The starting design was a nanobody that sat against a helix of its target, a glyoxalase-like domain-containing protein from Actinomycetes. Every structure and outcome here was predicted by a model, and none was verified by measurement.

Target: MTSRWVGVTIDCVDVKRVATFWSALLDRPQGPSEPGWVYLGHPGELLPRLVFQPVTEPKQGKVRLHLDIAVDNIDQGVTQVIALGGRHTGERHDYDQGAVVVMADPEGHEFCWSSTTDSPDTPRSWHYRALLKGWLG

Starting design: EVQLVESGGGLVQPGGSLTLSCAASGSTFTINAMAWYRQAPGKKRELVAGINIDGGTGYMDSVKGRFTISRDNAKNSVYLQMNSLRAEDTAVYYCAAARIAGGRPTHYWGQGTLVTVSS

The predicted pose of the binder on its target:
Amino acid sequence: MTSRWVGVTIDCVDVKRVATFWSALLDRPQGPSEPGWVYLGHPGELLPRLVFQPVTEPKQGKVRLHLDIAVDNIDQGVTQVIALGGRHTGERHDYDQGAVVVMADPEGHEFCWSSTTDSPDTPRSWHYRALLKGWLG
Amino acid sequence: EVQLVESGGGLVQPGGSLTLSCAASGSTFTINAMAWYRQAPGKKRELVAGINIDGGTGYMDSVKGRFTISRDNAKNSVYLQMNSLRAEDTAVYYCAAARIAGGRPTHYWGQGTLVTVSS
């Protein structure tokens, strides 16, 4: 018996608005969907799908699980996140190898917006280690 | 072609106030977001405040309660009211804008305006 991680489900009051934000931000097209639901990605892709599930209650409190998004230019990208309907939460962390800005989607789901260093000598995973240190202490 | 023109920078004493303005000229289309960034000497440029087309705002923590961003969509203009200014607010302030056309973001920068907070 094996298990596979196939997706992340995001609860949304306005599914279309939240899904449109993430589709544009990640450049991932909407796939086949159920009425009232939206899926980003296709079956069989290596990346987990993002699934947007309709709920009636608005988000309360900080998310307990969040997405980490790596970007080439953190400052330019923040204004693009805002243009798509997201917001800057105010939280920023600077490290020797980059920076992390905590952003929120249109319904307030927090996520990390982070720079990476595209250097042959810099591991691509350093970004996630810096994020973990910022949150884990 | 969109051009962003900042104004309102200058020298101010600690505790003082300034209003920065930025107008998007040449715009025949919707500007989805406008924002203020700042860059102090030797520091990375950072977002100060942003506002989307429907008026939703976000601020960096160090300016919350002191700075207010607003926009006038009819004029394609954004404003930053800066109150209770501190020495650490000294920086070049840049206006930025983004539009979404066909799902593609296009980003624009102003030339910057200097704000100096000094006794």

With each chain numbered sequentially, that helix ran from the target's Asp75 to Leu84. The binder's Asn32 and Ala33 in CDR1 lay against it, as did Ala98, Ile100, Pro105 and His107 in CDR3. From the framework, Tyr37 hydrogen-bonded to the target's Asp75 and Thr79, while Leu47, Asp61 and Lys64 reached the loop beyond the helix.

## Design 1: Tyr59Phe/Ala97Tyr/Ala98Leu

The binder's Tyr59 grazed the target's His88, Thr89 and Gly90. Ala97 brushed the target's Thr79, and Ala98 rested on it. In summary, predicted binding went down, and the starting design remained the parent. No reliable pose emerged, and the loss could not be pinned on one swap.

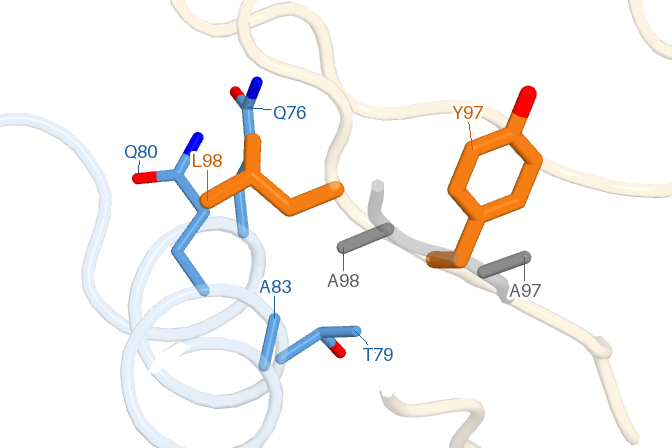
Ala98Leu and Ala97Tyr overlaid on the parent's pose near target Gln76, Thr79, Gln80 and Ala83, with old side chains gray, new ones orange and target residues blue. Throughout, dashed lines are the polar contacts of just the one model drawn; only those that persist from model to model count as bonds in the text.

## Design 2: Gly56Tyr/Tyr59Thr/Ala96Tyr

The old residues made only glancing contacts: Gly56 with the target's Arg87, Tyr59 with the same loop, and Ala96 with the target's Thr79. The way I see it, this was a loss for predicted binding. The model could not settle on a placement. The added tyrosines may have been hard to accommodate, but neither was tested alone.

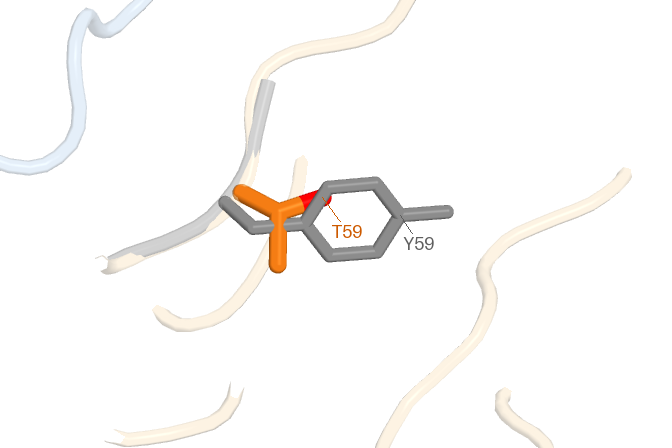
Tyr59Thr overlaid on the parent's pose.

## Design 3: His107Phe

The binder's His107 lay against the target's Gln76 and Thr79. The swap yielded a binder predicted to grip more firmly, and it became the parent. Phenylalanine kept the same partners, so its less polar ring probably just suited that surface better.

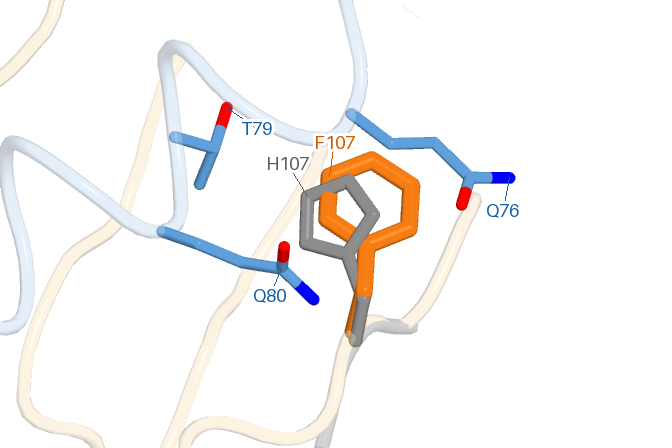
His107Phe beside target Gln76, Thr79 and Gln80.

## Design 4: Ile100Arg

The binder's Ile100 covered the target's Ala83 and Leu84 at the end of the helix. Seemingly, the variant's computed affinity was far lower than the parent's. It had no dependable pose, plausibly because a nonpolar patch offers nothing to compensate for stripping water from a charged arginine.

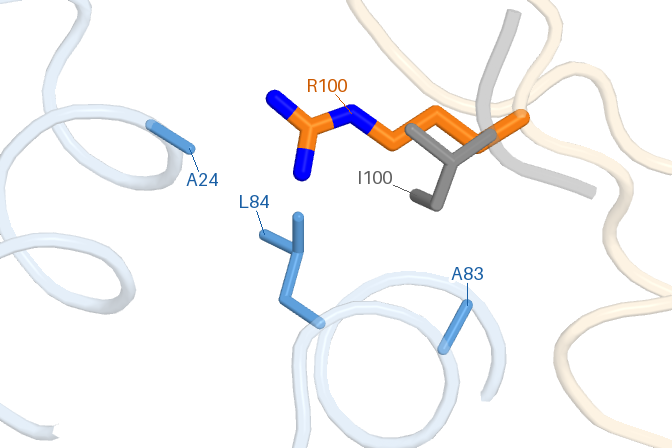
Ile100Arg beside target Ala24, Ala83 and Leu84.

## Design 5: Ala98Leu/Arg104Asn/Phe107His

In the parent, Ala98 touched the target's Thr79 and Gln80, Arg104 had no regular partner, and Phe107 met the target's Gln76 and Thr79. As a result of these swaps, predicted affinity fell sharply. No trustworthy pose remained. Restoring histidine presumably cost something, and leucine may have crowded the helix.

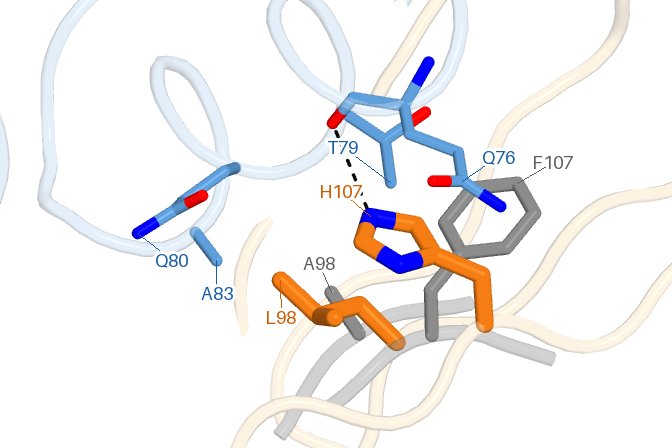
Ala98Leu and Phe107His beside target Gln76, Thr79, Gln80 and Ala83.

## Design 6: Ala96Thr

The binder's Ala96, at the base of CDR3, only just reached the target's Thr79. In short, predicted binding went steeply downward, with no convincing placement. This position may need a small nonpolar residue, although so faint a contact did not explain the size of the drop.

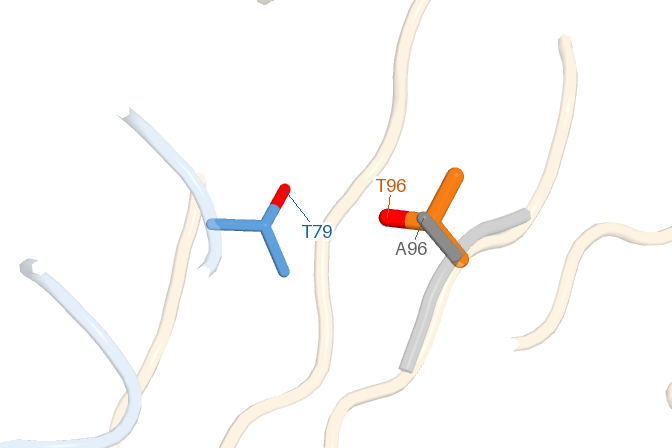
Ala96Thr beside target Thr79.

## Design 7: Ala97Gln

Next door, the binder's Ala97 also skimmed the target's Thr79. I read this prediction as a large loss for binding. The pose was uncertain and the contacts gave no explanation, though the swap might have disturbed the footing of CDR3.

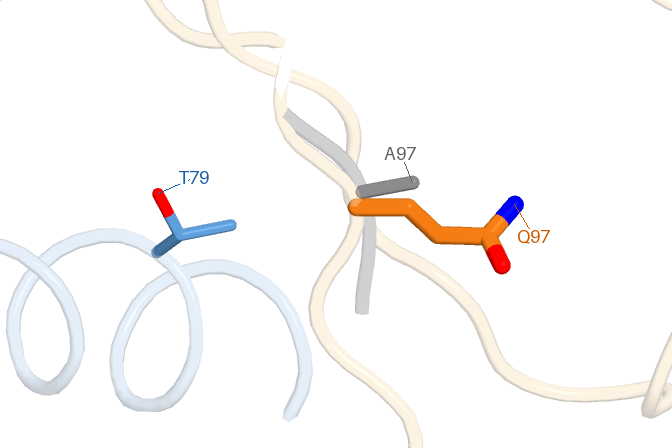
Ala97Gln overlaid on the parent's pose near target Thr79.

## Design 8: Ala35Phe

Ala35, in the binder's CDR1, hardly reached the target's Thr79. The swap gave a firmer modelled grip than the parent's and was carried forward.

The ring lay across the target's Thr79, Ile82 and Ala83, probably filling space that alanine had left empty, and the pose shifted. The binder's Asn52 now hydrogen-bonded to the backbone of target Ile82 and touched Gly85. Binder Leu47 gained contact with target Asp75 as Tyr37 lost it, and binder Asn32 eased off target Ala83.

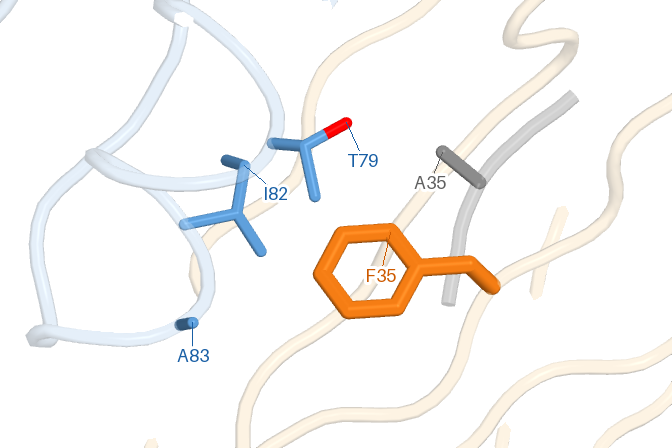
Ala35Phe beside target Thr79, Ile82 and Ala83.

## Design 9: Phe35Leu/Thr57Ile/Gly58Asn

The binder's Phe35 sat on the helix as just described. In CDR2, Thr57 shared a backbone hydrogen bond with the target's His88, and Gly58 grazed the target's Ile82 and His88. The variant's predicted affinity appeared higher than the parent's, and all three swaps were kept.

The pose moved again. Leu35 held the target's Thr79 and Ile82, Ile57 had no lasting contact, and Asn58 lay against the target's Arg87 and His88, hydrogen-bonding to the latter's backbone. The binder's Tyr37 regained target Asp75, which also formed a salt bridge with binder Arg45. Meanwhile, binder Leu47 left target Asp75 and Val78, and binder Asn52 left target Gly85. The new polar contacts may have outweighed those losses, but this design alone could not apportion the credit.

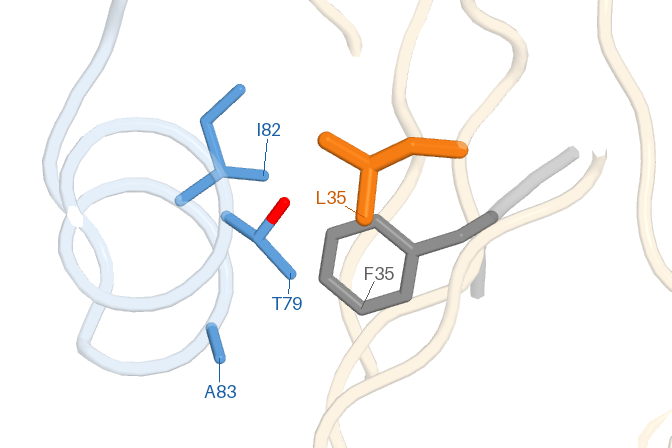
Phe35Leu beside target Thr79, Ile82 and Ala83.

## Design 10: Asn58Asp/Ala98Val/Phe107His

The binder's Asn58 held the target loop, Ala98 brushed target Thr79 and Ala83, and Phe107 covered target Gln76, Thr79 and Gln80. With these swaps, expected affinity decreased greatly, and no pose was credible. Aspartate lacks asparagine's hydrogen-bond donor and histidine is more polar than phenylalanine, so either could have contributed, as could valine's bulk.

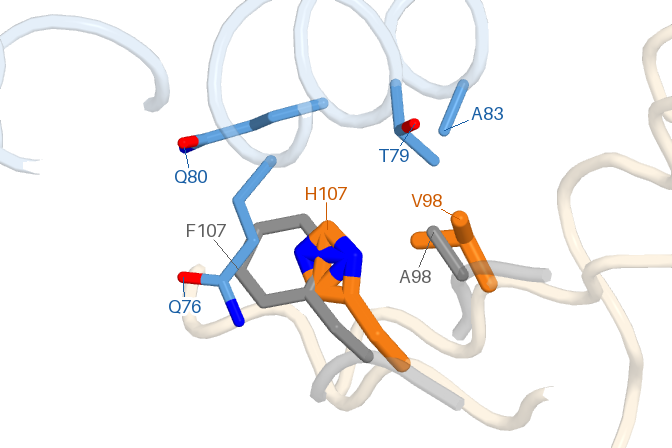
Phe107His and Ala98Val beside target Gln76, Thr79, Gln80 and Ala83.

## Design 11: Ile57Thr

The binder's Ile57 had no consistent target partner. In summary, predicted binding stayed about level, and the parent kept isoleucine. Threonine made a backbone hydrogen bond to target Arg87, binder Lys44 reached target Asp94, and binder Asn58 reached target Ile82, which lost its hydrogen bond with binder Asn52. These changes may have cancelled out, and position 57 seemed unlikely to explain the earlier gain.

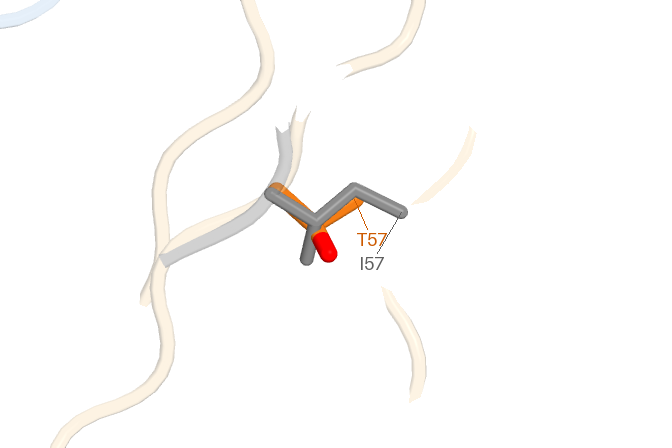
Ile57Thr in the binder.

## Design 12: Asn58Ala

The binder's Asn58 leaned on the target's Arg87 and His88 and bonded to the His88 backbone. As I see it, this swap was a heavy loss for predicted binding. The binder could no longer be placed reliably, suggesting that the amide side chain had anchored it to the loop.

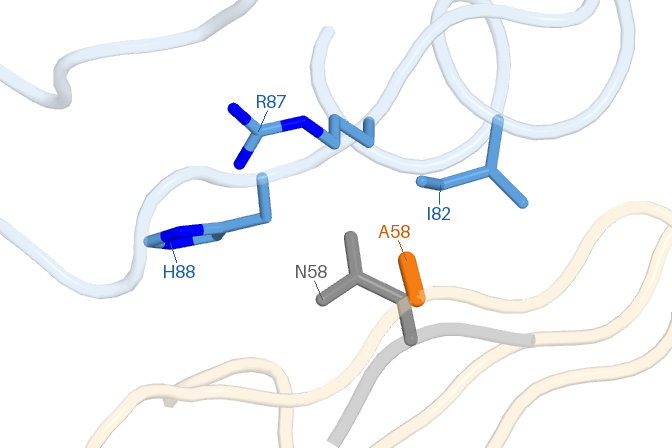
Asn58Ala beside target Ile82, Arg87 and His88.

## Design 13: Asp54Gly

Asp54, in the binder's CDR2, made no persistent contact with the target. The swap yielded a binder expected to grip about as firmly as the parent, which stayed in place. Glycine found no partner either, so this position probably contributed little.

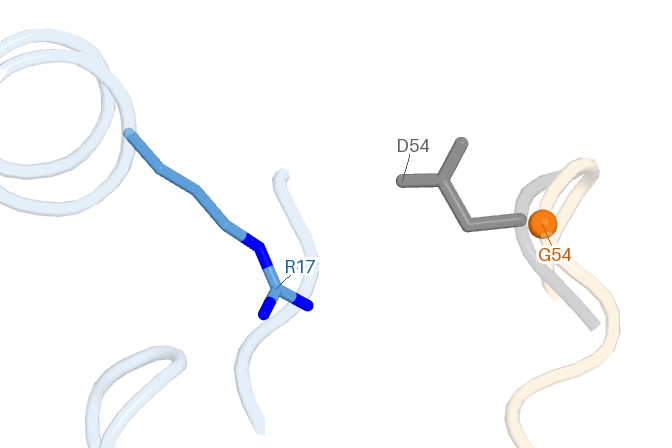
Asp54Gly with target Arg17.

## Design 14: Ala97Val

The binder's Ala97 still touched the target's Thr79 lightly. Seemingly, modelled affinity was lower than the parent's. Valine made no stable contact, and the target's Ile82 traded the binder's Ala33 for Asn58. As with glutamine here, an indirect effect on the binder's shape was possible.

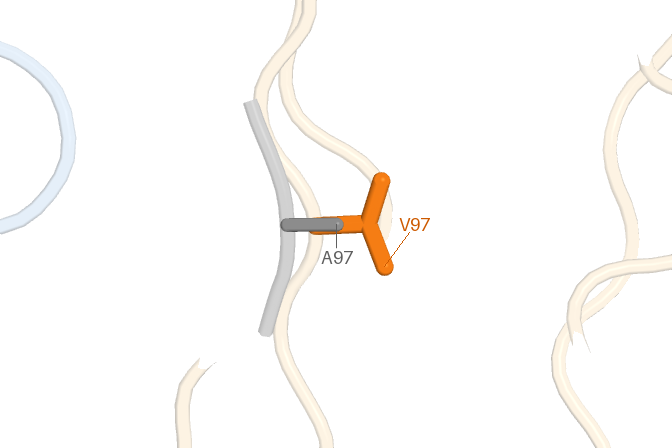
Ala97Val in the binder.

## Design 15: Asn32Phe

Asn32, in the binder's CDR1, by now only grazed the target's Ala83. As a result of the swap, computed affinity dropped a long way, leaving no clear pose. The ring may not have fitted at this edge, though the contacts could not confirm that.

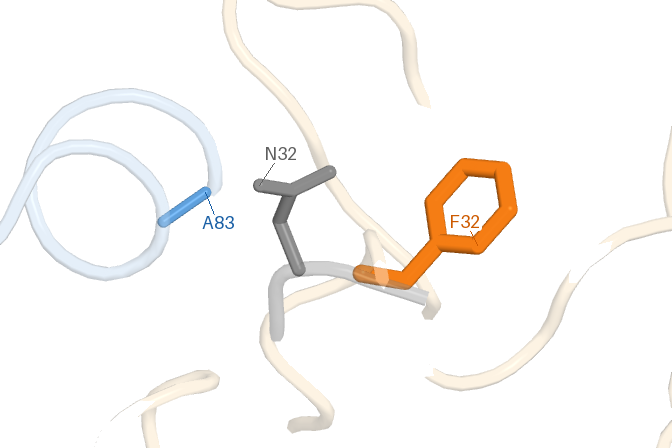
Asn32Phe overlaid on the parent's pose near target Ala83.

## Design 16: Asn52Leu/Ala98Asp/Ile100Tyr

The binder's Asn52 bonded to target Ile82, Ala98 skimmed target Thr79 and Ala83, and Ile100 rested on target Ala83 and Leu84. The direction of predicted binding was sharply downward, with the placement unresolved. A lost hydrogen bond, a charge beside the helix and an oversized ring were all possible causes.

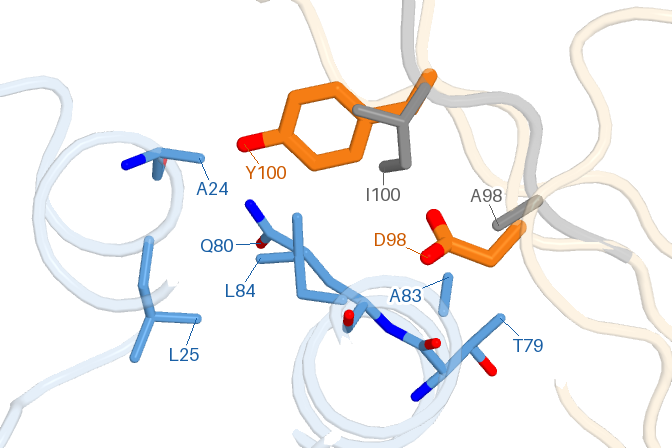
Ile100Tyr and Ala98Asp overlaid on the parent's pose near target Ala24, Leu25, Thr79, Gln80, Ala83 and Leu84.

## Design 17: Asn52Leu

The binder's Asn52 both touched the target's Ile82 and hydrogen-bonded to its backbone. To my eye, this swap alone was a major loss for predicted binding. Leucine lay against target Ile82 and Ala83 but could not make that bond. Binder Ala33 also lost target Ile82, and binder Asn58 stopped resting on target His88. Nonpolar contact apparently could not replace a well-placed amide.

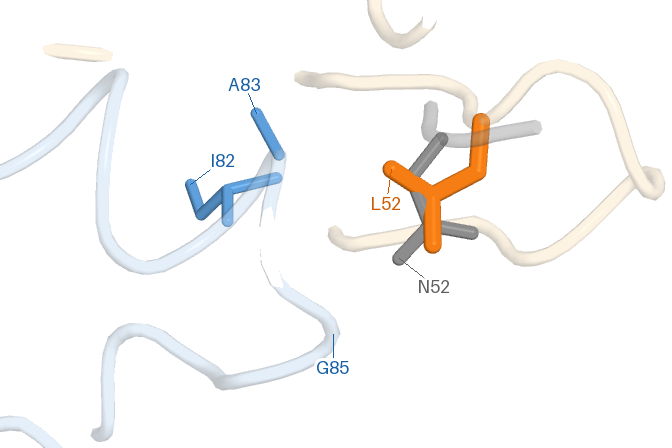
Asn52Leu beside target Ile82, Ala83 and Gly85.

## Design 18: Asp54Leu/Ile100Tyr/Phe107Leu

The binder's Asp54 had no steady partner, Ile100 met target Ala83 and Leu84, and Phe107 met target Gln76, Thr79 and Gln80. The swaps yielded a binder predicted to grip far less firmly than the parent. It had no secure pose. Since position 54 had tolerated glycine, the swaps facing the helix were the likelier causes.

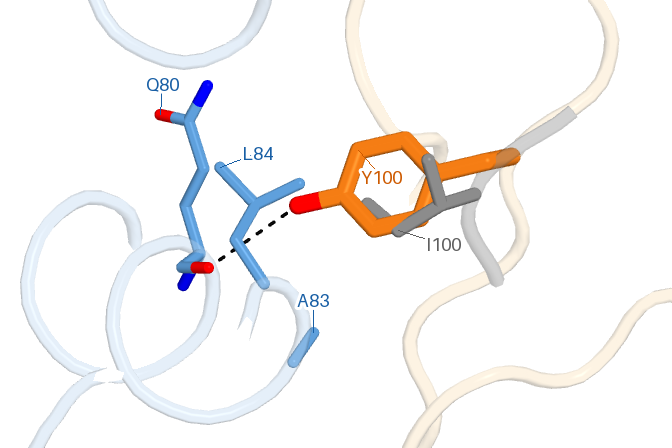
Ile100Tyr beside target Gln80, Ala83 and Leu84.

## What the predictions favored

Design 9 ranked best overall, with predicted binding far better than the start's. It carried Ala35Leu/Thr57Ile/Gly58Asn/His107Phe, and its interface was modelled with confidence.

Its sequence: EVQLVESGGGLVQPGGSLTLSCAASGSTFTINAMLWYRQAPGKKRELVAGINIDGGINYMDSVKGRFTISRDNAKNSVYLQMNSLRAEDTAVYYCAAARIAGGRPTFYWGQGTLVTVSS

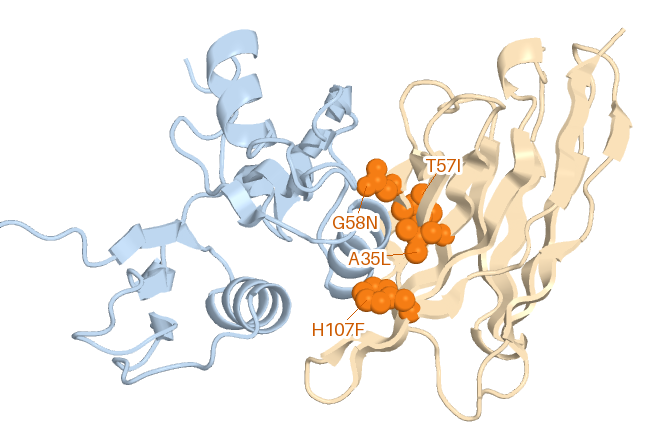
The whole final complex, with the target pale blue, the binder pale orange and side chains that differ from the start as orange spheres.

Along the target's helix, the predictions favored nonpolar cover: leucine or phenylalanine at binder position 35 over Thr79 and Ile82, isoleucine at 100 over Ala83 and Leu84, and phenylalanine at 107 over Gln76, Thr79 and Gln80. Where the target exposed backbone, at Ile82 and His88, they favored asparagines at binder positions 52 and 58. The binder's Tyr37 and Arg45 held the target's Asp75, though neither was varied.

Binder positions 54 and 57 tolerated the single swaps tried. The predictions argued against replacing either anchoring asparagine with a nonpolar residue, putting arginine at 100 or phenylalanine at 32, and enlarging Ala96 or Ala97. They also leaned toward keeping Ala98 small, although it was only ever changed alongside other residues.